# Mutating a minibinder against YPTB0046

The target is the UPF0758 protein YPTB0046 from Yersinia pseudotuberculosis serotype I. Its site is mostly helical, with hydrophobic side chains bordered by polar residues and loops.

Target sequence: MDEWYGQVAPREKLLKYGAAVLTDAELLAIFLRTGIPGMHVMKMAEYLIETFGSLHGLISADYQTLCAHKGIGASKYSQIQAIGELACRCFSSHLMRESVLLNPGITQKFLQNILSHREREIFLVVFLDNQHRVIRHEEMFTGTISSVEVHPREIVREALKVNAAALILAHNHPSGKAEPSQADRLITTQVIKACSLLDIRVLDHLVVGRGECVSFAERGWL

Starting binder, 64 residues in two helices: SEEERKIAERLVREGEELLKEGVKDLIRAYRENGSLSDEDISIAFDVALRAALIFLLAMQIANS

Computed backbone of the complex, before any changes:
Amino acid sequence: MDEWYGQVAPREKLLKYGAAVLTDAELLAIFLRTGIPGMHVMKMAEYLIETFGSLHGLISADYQTLCAHKGIGASKYSQIQAIGELACRCFSSHLMRESVLLNPGITQKFLQNILSHREREIFLVVFLDNQHRVIRHEEMFTGTISSVEVHPREIVREALKVNAAALILAHNHPSGKAEPSQADRLITTQVIKACSLLDIRVLDHLVVGRGECVSFAERGWL
Amino acid sequence: SEEERKIAERLVREGEELLKEGVKDLIRAYRENGSLSDEDISIAFDVALRAALIFLLAMQIANS
């Protein structure tokens, strides 16, 4: 068992100097709060970072691998997994805000990355404000491998709930081919009609395959 | 407390600036190369992980 020989506690360091002066291990230690019998939380955090190579390596480890380490049970595993999920959500939100304003191609690339590996057809809606900044995105409908049922009234309800002024629609084809079906074109028309009655503009509908993406706006279908 | 609330607000700003810079770097990489490498995405995700920890700590401090 290692002891702390008069070193400043990571929480005190954070409170006095902010986060920039702390290592990933120090931040992790504060988040985990407690160690295990025989190991202070700071030593545990250092051990985990070193063992898995990085914070990224740590959060990428599966349940069985992580829980094989002393004192790591379902609770601490869940805490570690929450870091990764929050990171994805926060970064995605910022990226979409910046890329919608600055570069539509990056928006397409981002949506391709989050949708292209899904085994089921997923229909996602990005809700935008009057400045076309992302309020949030939501995977609203999930279907089978070959289809998804989309309900325009649910899209409108959610858009009104968050005060969206505009939308971007996206979905994937698990087959890997991005070419939109006739059904895709028909549902897009229906969503546009429903939204237009409430002054909500549909800016695009992106169909994502493997390594390719089709934009309805680029095709002139909007 | 009020002092803890102010510290949490500062940490949120730190996390937001970190994310903002990470997003700018990723956008710049895409503009320069026309694509994103696995390394570009990994670097961006590492920034996101650190920001996520900062936000979680801010929430803990605000609720303590």

All structures and binding effects here are computed, not measured, and may be mistaken. Mutations are always in the binder, and the partners they touch are the target's. Each variant is built on and compared with the running best, and its mutations carry forward only if it takes that place.

## Ser42Gln + Asp46Tyr + Leu57Trp

Ser42 and Asp46 graze target His56, while Leu57 nestles among Leu14, Leu27, Ile30 and Phe31. If I introduce these mutations, does binding go down?

Yes, predicted binding drops sharply. No reliable bound arrangement emerges; tryptophan may overfill that hydrophobic pocket.

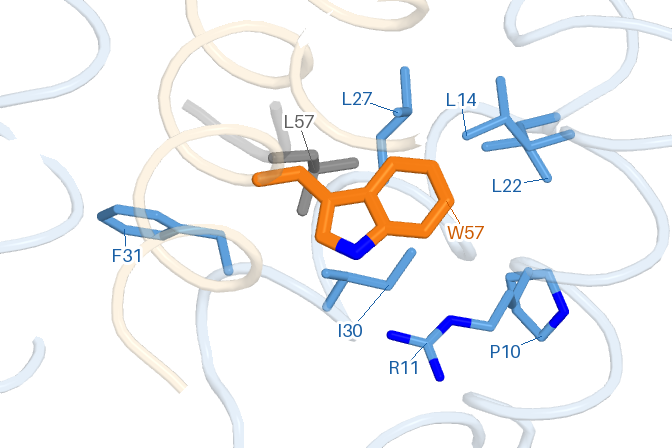
Leu57Trp near target Leu14, Leu27 and Phe31, with the old side chain gray, the new orange and target residues blue. Here and below, any dashes link polar atoms that lie close in one sampled model; the discussion ignores those that don't recur across predictions.

## Glu4Leu + Glu16Asp + Asp46Asn

Neither glutamate has a steady partner, and Asp46 grazes target His56. What happens to binding with these mutations?

Predicted binding improves, making this the running best. Leu4 brushes target Leu15, Asp16 hydrogen-bonds to His94, and Asn46 bonds to the His56 backbone. Binder Ser42 also bonds to His56, and these polar links may explain the gain.

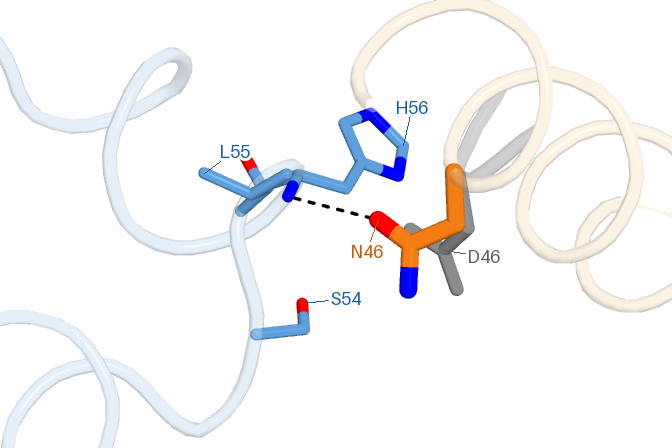
Asp46Asn near target Ser54, Leu55 and His56.

## Arg50Val + Ile54Val

Arg50 forms a salt bridge with target Asp24, hydrogen-bonds to the Ala19 and Leu22 backbones and lies against Leu27. Ile54 touches Ala19. Does this variant weaken or strengthen the association?

It greatly weakens the modelled association. Val54 still meets Ala19, but Val50 only skims Asp24, Leu27 and Leu55. Losing arginine's polar network is the likely cost.

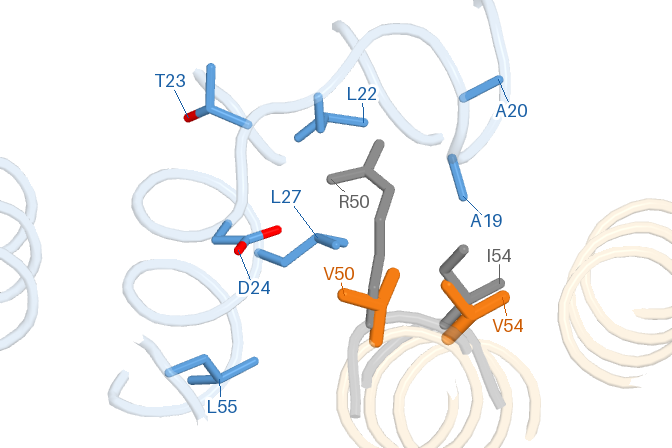
Arg50Val + Ile54Val near target Ala19, Leu22 and Asp24.

## Leu11Phe + Ile41Glu + Asn46Val

Leu11 rests on target Leu14 and Gly18, Ile41 grazes Lys109, and Asn46 bonds to the His56 backbone. Is this an upgrade or a downgrade?

A large predicted downgrade, with no dependable placement of the binder. Phenylalanine may crowd Gly18, and valine's side chain cannot hydrogen-bond.

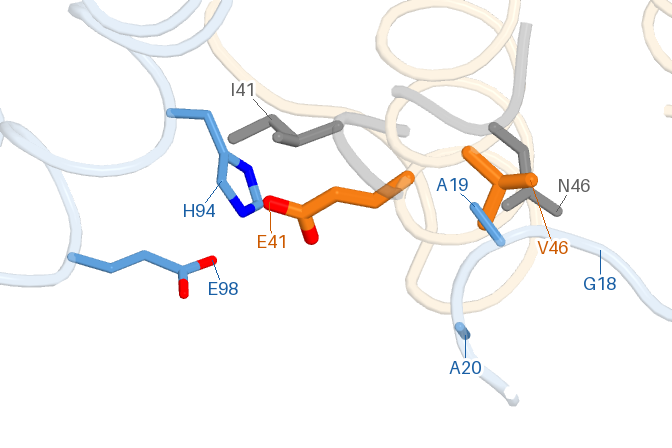
Ile41Glu + Asn46Val with target Ala19, His94 and Glu98, the old binder overlaid on the new pose.

## Phe45Asp + Asn46Asp

Phe45 touches target His56, Ile59, Ala87 and Cys88, beside Asn46's bond to His56. What's the binding verdict?

Indifferent: no real change is predicted. Asp46 loses the hydrogen bond, while Asp45 keeps His56 and gains a salt bridge to Lys109, which may compensate.

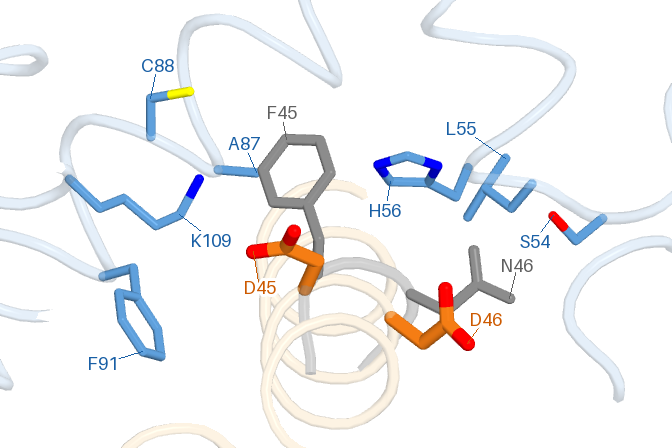
Phe45Asp + Asn46Asp near target His56 and Lys109.

## Arg50Val + Ile54Leu

Arg50 holds target Asp24 and the nearby loop backbone, and Ile54 meets Ala19. If I introduce this pair, does binding go down?

Yes, computed binding falls steeply. Leu54 keeps Ala19 and Val50 touches Leu27, but hydrophobic contact apparently cannot replace arginine's salt bridge and hydrogen bonds.

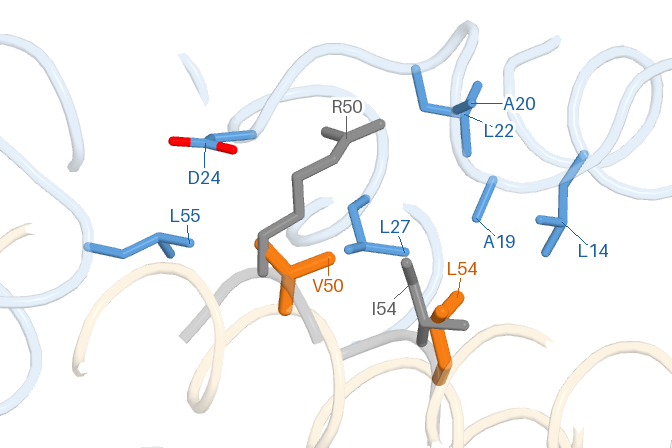
Arg50Val + Ile54Leu near target Ala19, Asp24 and Leu27.

## Asp16His + Asn46Ser

Asp16 hydrogen-bonds to target His94, and Asn46 to the His56 backbone. What happens when both change?

Predicted binding improves slightly, giving a new running best. His16 keeps the bond and also leans its ring on His94, perhaps outweighing Ser46's fainter contact with His56.

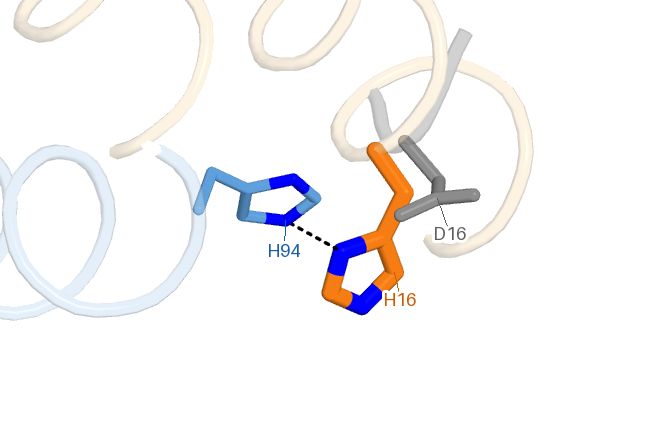
Asp16His beside target His94.

## Ala48Leu + Phe55Leu

Ala48 sits against target Ala87 and Phe91, and Phe55 against Cys90. Do two leucines weaken or strengthen the association?

They weaken it greatly in the prediction. Leu48 gains no partners, and Leu55 only brushes Leu86 and Cys90. Crowding at 48, lost aromatic packing at 55, or both could be responsible.

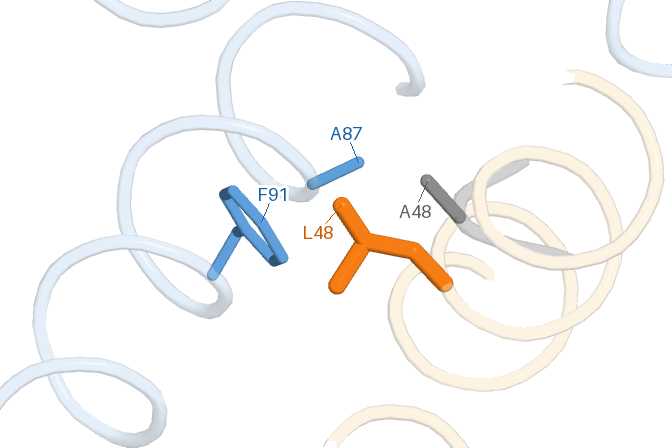
Ala48Leu near target Ala87 and Phe91.

## Ala48Val + Leu49Ala

Ala48 meets target Ala87 and Phe91, while Leu49 reaches Leu55, His56, Ile59, Ile83 and Ala87. Upgrade or downgrade?

A predicted upgrade, and the new running best. Val48 adds Cys88, while Ala49 retains only Leu55 and His56. Redistributing bulk between these neighbours may seat the second helix better.

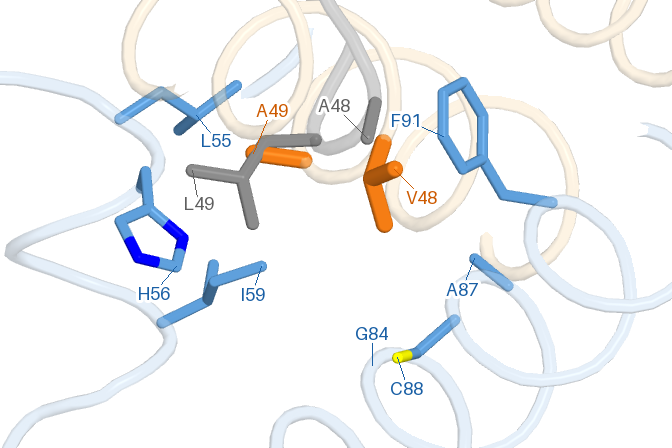
Ala48Val + Leu49Ala near target Leu55, His56, Cys88 and Phe91.

## His16Phe + Phe45Gln

His16 now rests on target Cys90, and Phe45 on His56 and Asn113. What's the verdict on replacing them?

Indifferent, with similar binding expected. Phe16 keeps Cys90 and Gln45 keeps His56, suggesting that both positions tolerate different chemistry.

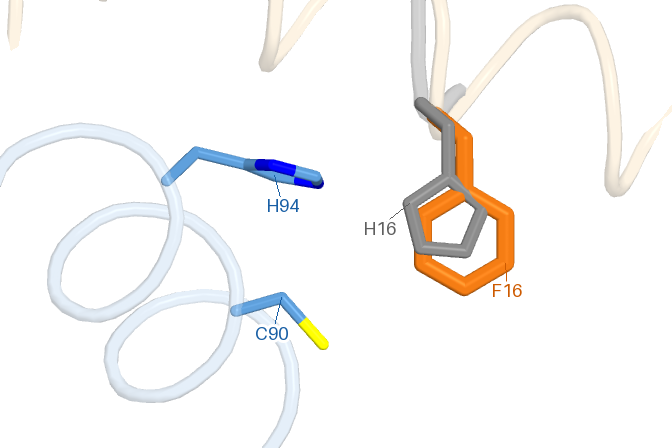
His16Phe near target Cys90 and His94.

## Ile27Lys + Ala49Ile + Leu53Met

Ile27 touches target Leu95 and Glu98; Ala49 touches Leu55 and His56; Leu53 sits among Leu27, Leu28, Phe31 and Leu55. If I change all three, does binding go down?

Yes, predicted binding drops heavily. Lys27 hardly reaches Glu98, Ile49 adds Ile59 and Ala87, and Met53 adds Ile83. The binder shifts, so the added contacts may reflect crowding.

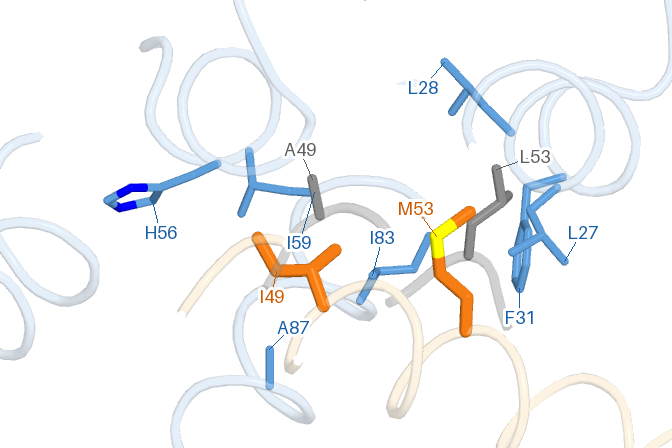
Ala49Ile + Leu53Met near target Phe31, Ile59 and Ile83.

## Ile27Tyr + Leu36Ala

Ile27 lies against target Leu95 and Glu98, and Leu36, in the binder's loop, against Lys109. What happens to binding with this pair?

It is predicted to deteriorate. Tyr27 hydrogen-bonds to Glu98 and the Ala36 backbone to Asn103, but these bonds seemingly do not repay the lost packing against Leu95 and Lys109.

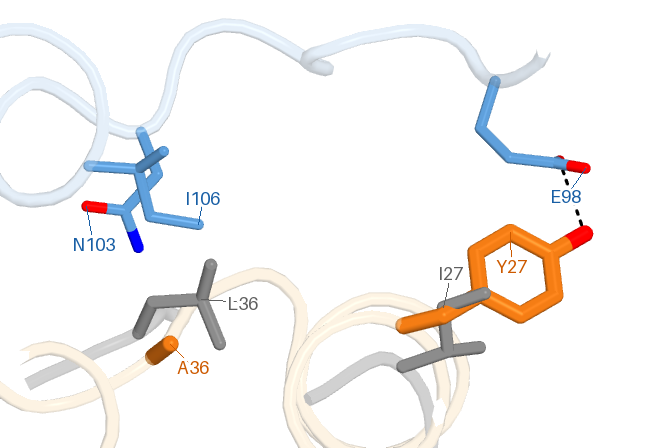
Ile27Tyr + Leu36Ala near target Glu98 and Asn103, the old binder overlaid on the new pose.

## Val23Ala + Ala49Ile

Val23 fits among target Phe91, His94, Leu95 and Glu98, while Ala49 meets Leu55 and His56. Does this variant weaken or strengthen the association?

It weakens the computed association. Ala23 keeps only Glu98, while Ile49 adds Ile59 and Ala87. Alanine probably leaves a gap, and isoleucine may fit poorly beside binder Val48.

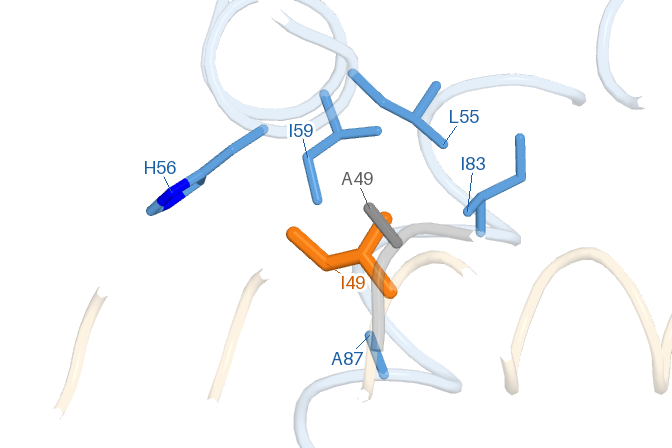
Ala49Ile near target Leu55, His56, Ile59 and Ala87.

## Tyr30Phe + Arg50Tyr + Phe55Arg

Tyr30 hydrogen-bonds to target Asn103, Arg50 pairs with Asp24, and Phe55 now covers Ile83 and Ala87. Is this an upgrade or a downgrade?

A severe predicted downgrade, without a trustworthy complex. Plausible causes are removing the charge facing Asp24 and adding one against hydrophobic surface.

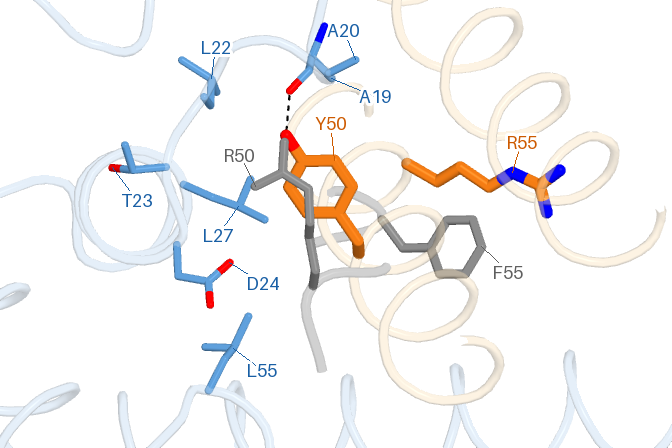
Arg50Tyr + Phe55Arg with target Ala19, Asp24 and Leu27.

## Val23Phe + Leu36Lys

Val23 contacts target Phe91, His94, Leu95 and Glu98, and Leu36 contacts Lys109. What's the binding verdict?

Unfavorable: weaker binding is predicted. Phe23 keeps the same partners but may be too bulky. Lys36 has no steady partner, possibly because Lys109 repels it.

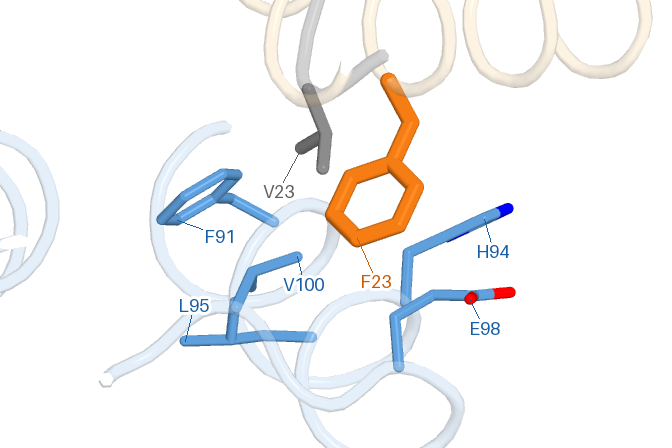
Val23Phe near target Phe91, His94, Leu95 and Glu98.

## Ile7Leu + Met59Val

Ile7 rests on target Leu15, and Met59 grazes Ile83. If I introduce these mutations, does binding go down?

Yes, modelled binding drops. Both new residues keep the old contacts, which leaves the decline without a clear explanation.

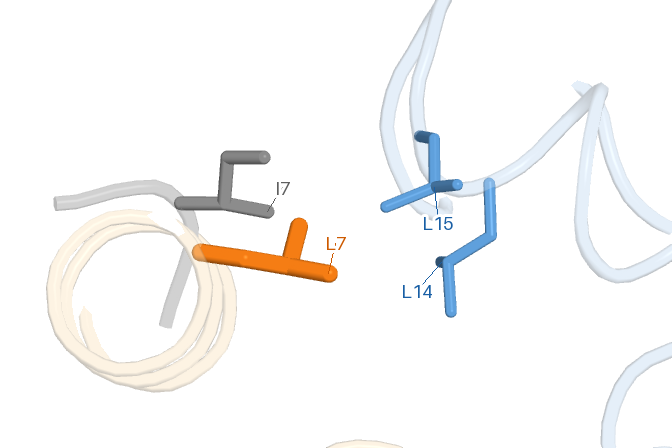
Ile7Leu near target Leu14 and Leu15.

## Tyr30His + Phe45His

Tyr30 bonds to target Asn103 and touches Ile106, while Phe45 meets His56 and Asn113. What happens with histidine at both positions?

Binding is expected to stay level. His30 preserves the hydrogen bond and Ile106 contact, and His45 keeps His56, so smaller rings appear sufficient.

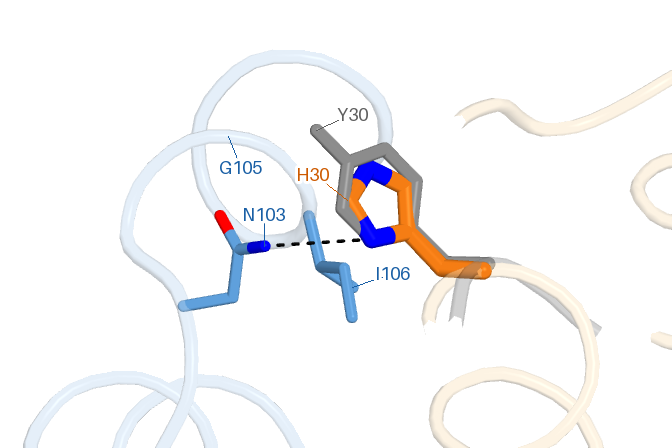
Tyr30His near target Asn103 and Ile106.

## His16Ser + Leu53Met

His16 touches target Cys90, and Leu53 touches Leu27, Leu28, Phe31 and Leu55. Does this pair weaken or strengthen the association?

It slightly weakens the predicted association. Ser16 has no lasting contact, and Met53 trades Phe31 for Ile83. Either change could account for the small loss.

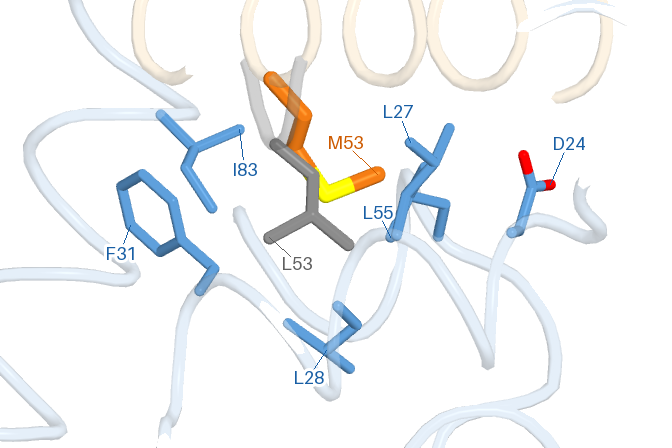
Leu53Met near target Leu27, Phe31 and Ile83.

## Gly22Trp + Ile27Arg

Gly22 scarcely reaches target Phe91, while Ile27 meets Leu95 and Glu98. Upgrade or downgrade?

Neither; the prediction is a sideways move. Trp22 covers Phe91 and Leu95, and Arg27 forms a salt bridge with Glu98 and a hydrogen bond with Ser99. Contacts lost by binder His16, Leu19 and Lys20 may cancel these gains.

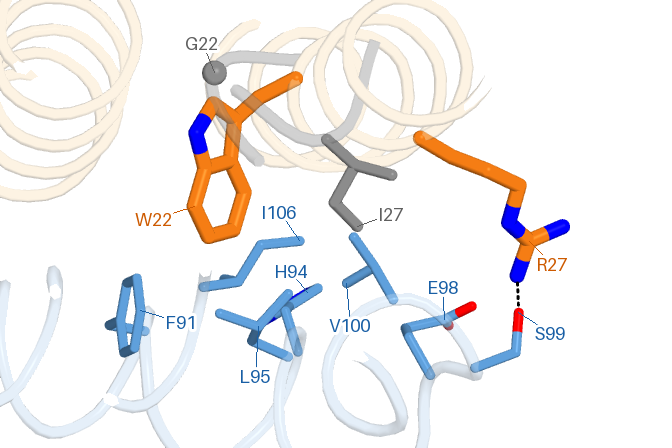
Gly22Trp + Ile27Arg near target Phe91, Leu95, Glu98 and Ser99.

## What does this target want from a binder?

The best design overall carries Glu4Leu + Glu16His + Asp46Ser + Ala48Val + Leu49Ala. It is predicted to bind far better than the start, with a confidently modelled interface.

Its sequence: SEELRKIAERLVREGHELLKEGVKDLIRAYRENGSLSDEDISIAFSVVARAALIFLLAMQIANS

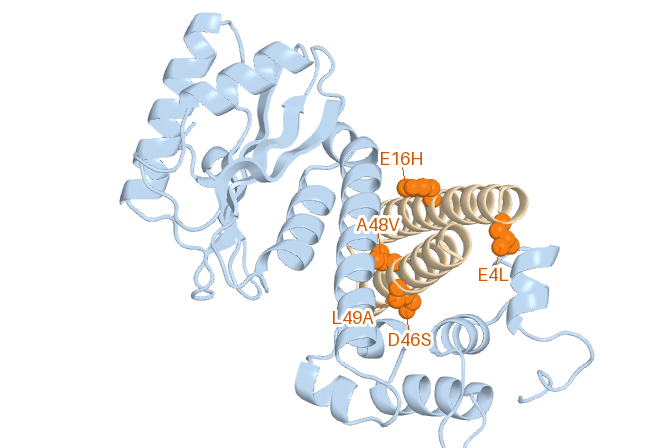
The final complex, target pale blue and binder pale orange, with side chains that differ from the start as orange spheres.

Because mutations come in groups, individual preferences are inferred. On the binder's second helix, the predictions favor Arg50 facing target Asp24 and the adjoining loop backbone. They also favor hydrophobic Leu53 and Leu57 against target Leu27 and Phe31, Phe55 against target Ile83 and Ala87, and the compact Val48 and Ala49 pair.

On the first helix, they favor a medium-sized Val23 beside target Phe91 and Leu95, and a ring at position 16. Binder position 45 accepts varied side chains, and position 30 accepts tyrosine or histidine, both bonding to target Asn103.

The predictions discourage replacing binder Arg50 or Leu36, resizing Val23, and placing isoleucine at 49, a charge at 55 or tryptophan at 57. Fit appears to matter more than simply adding contacts.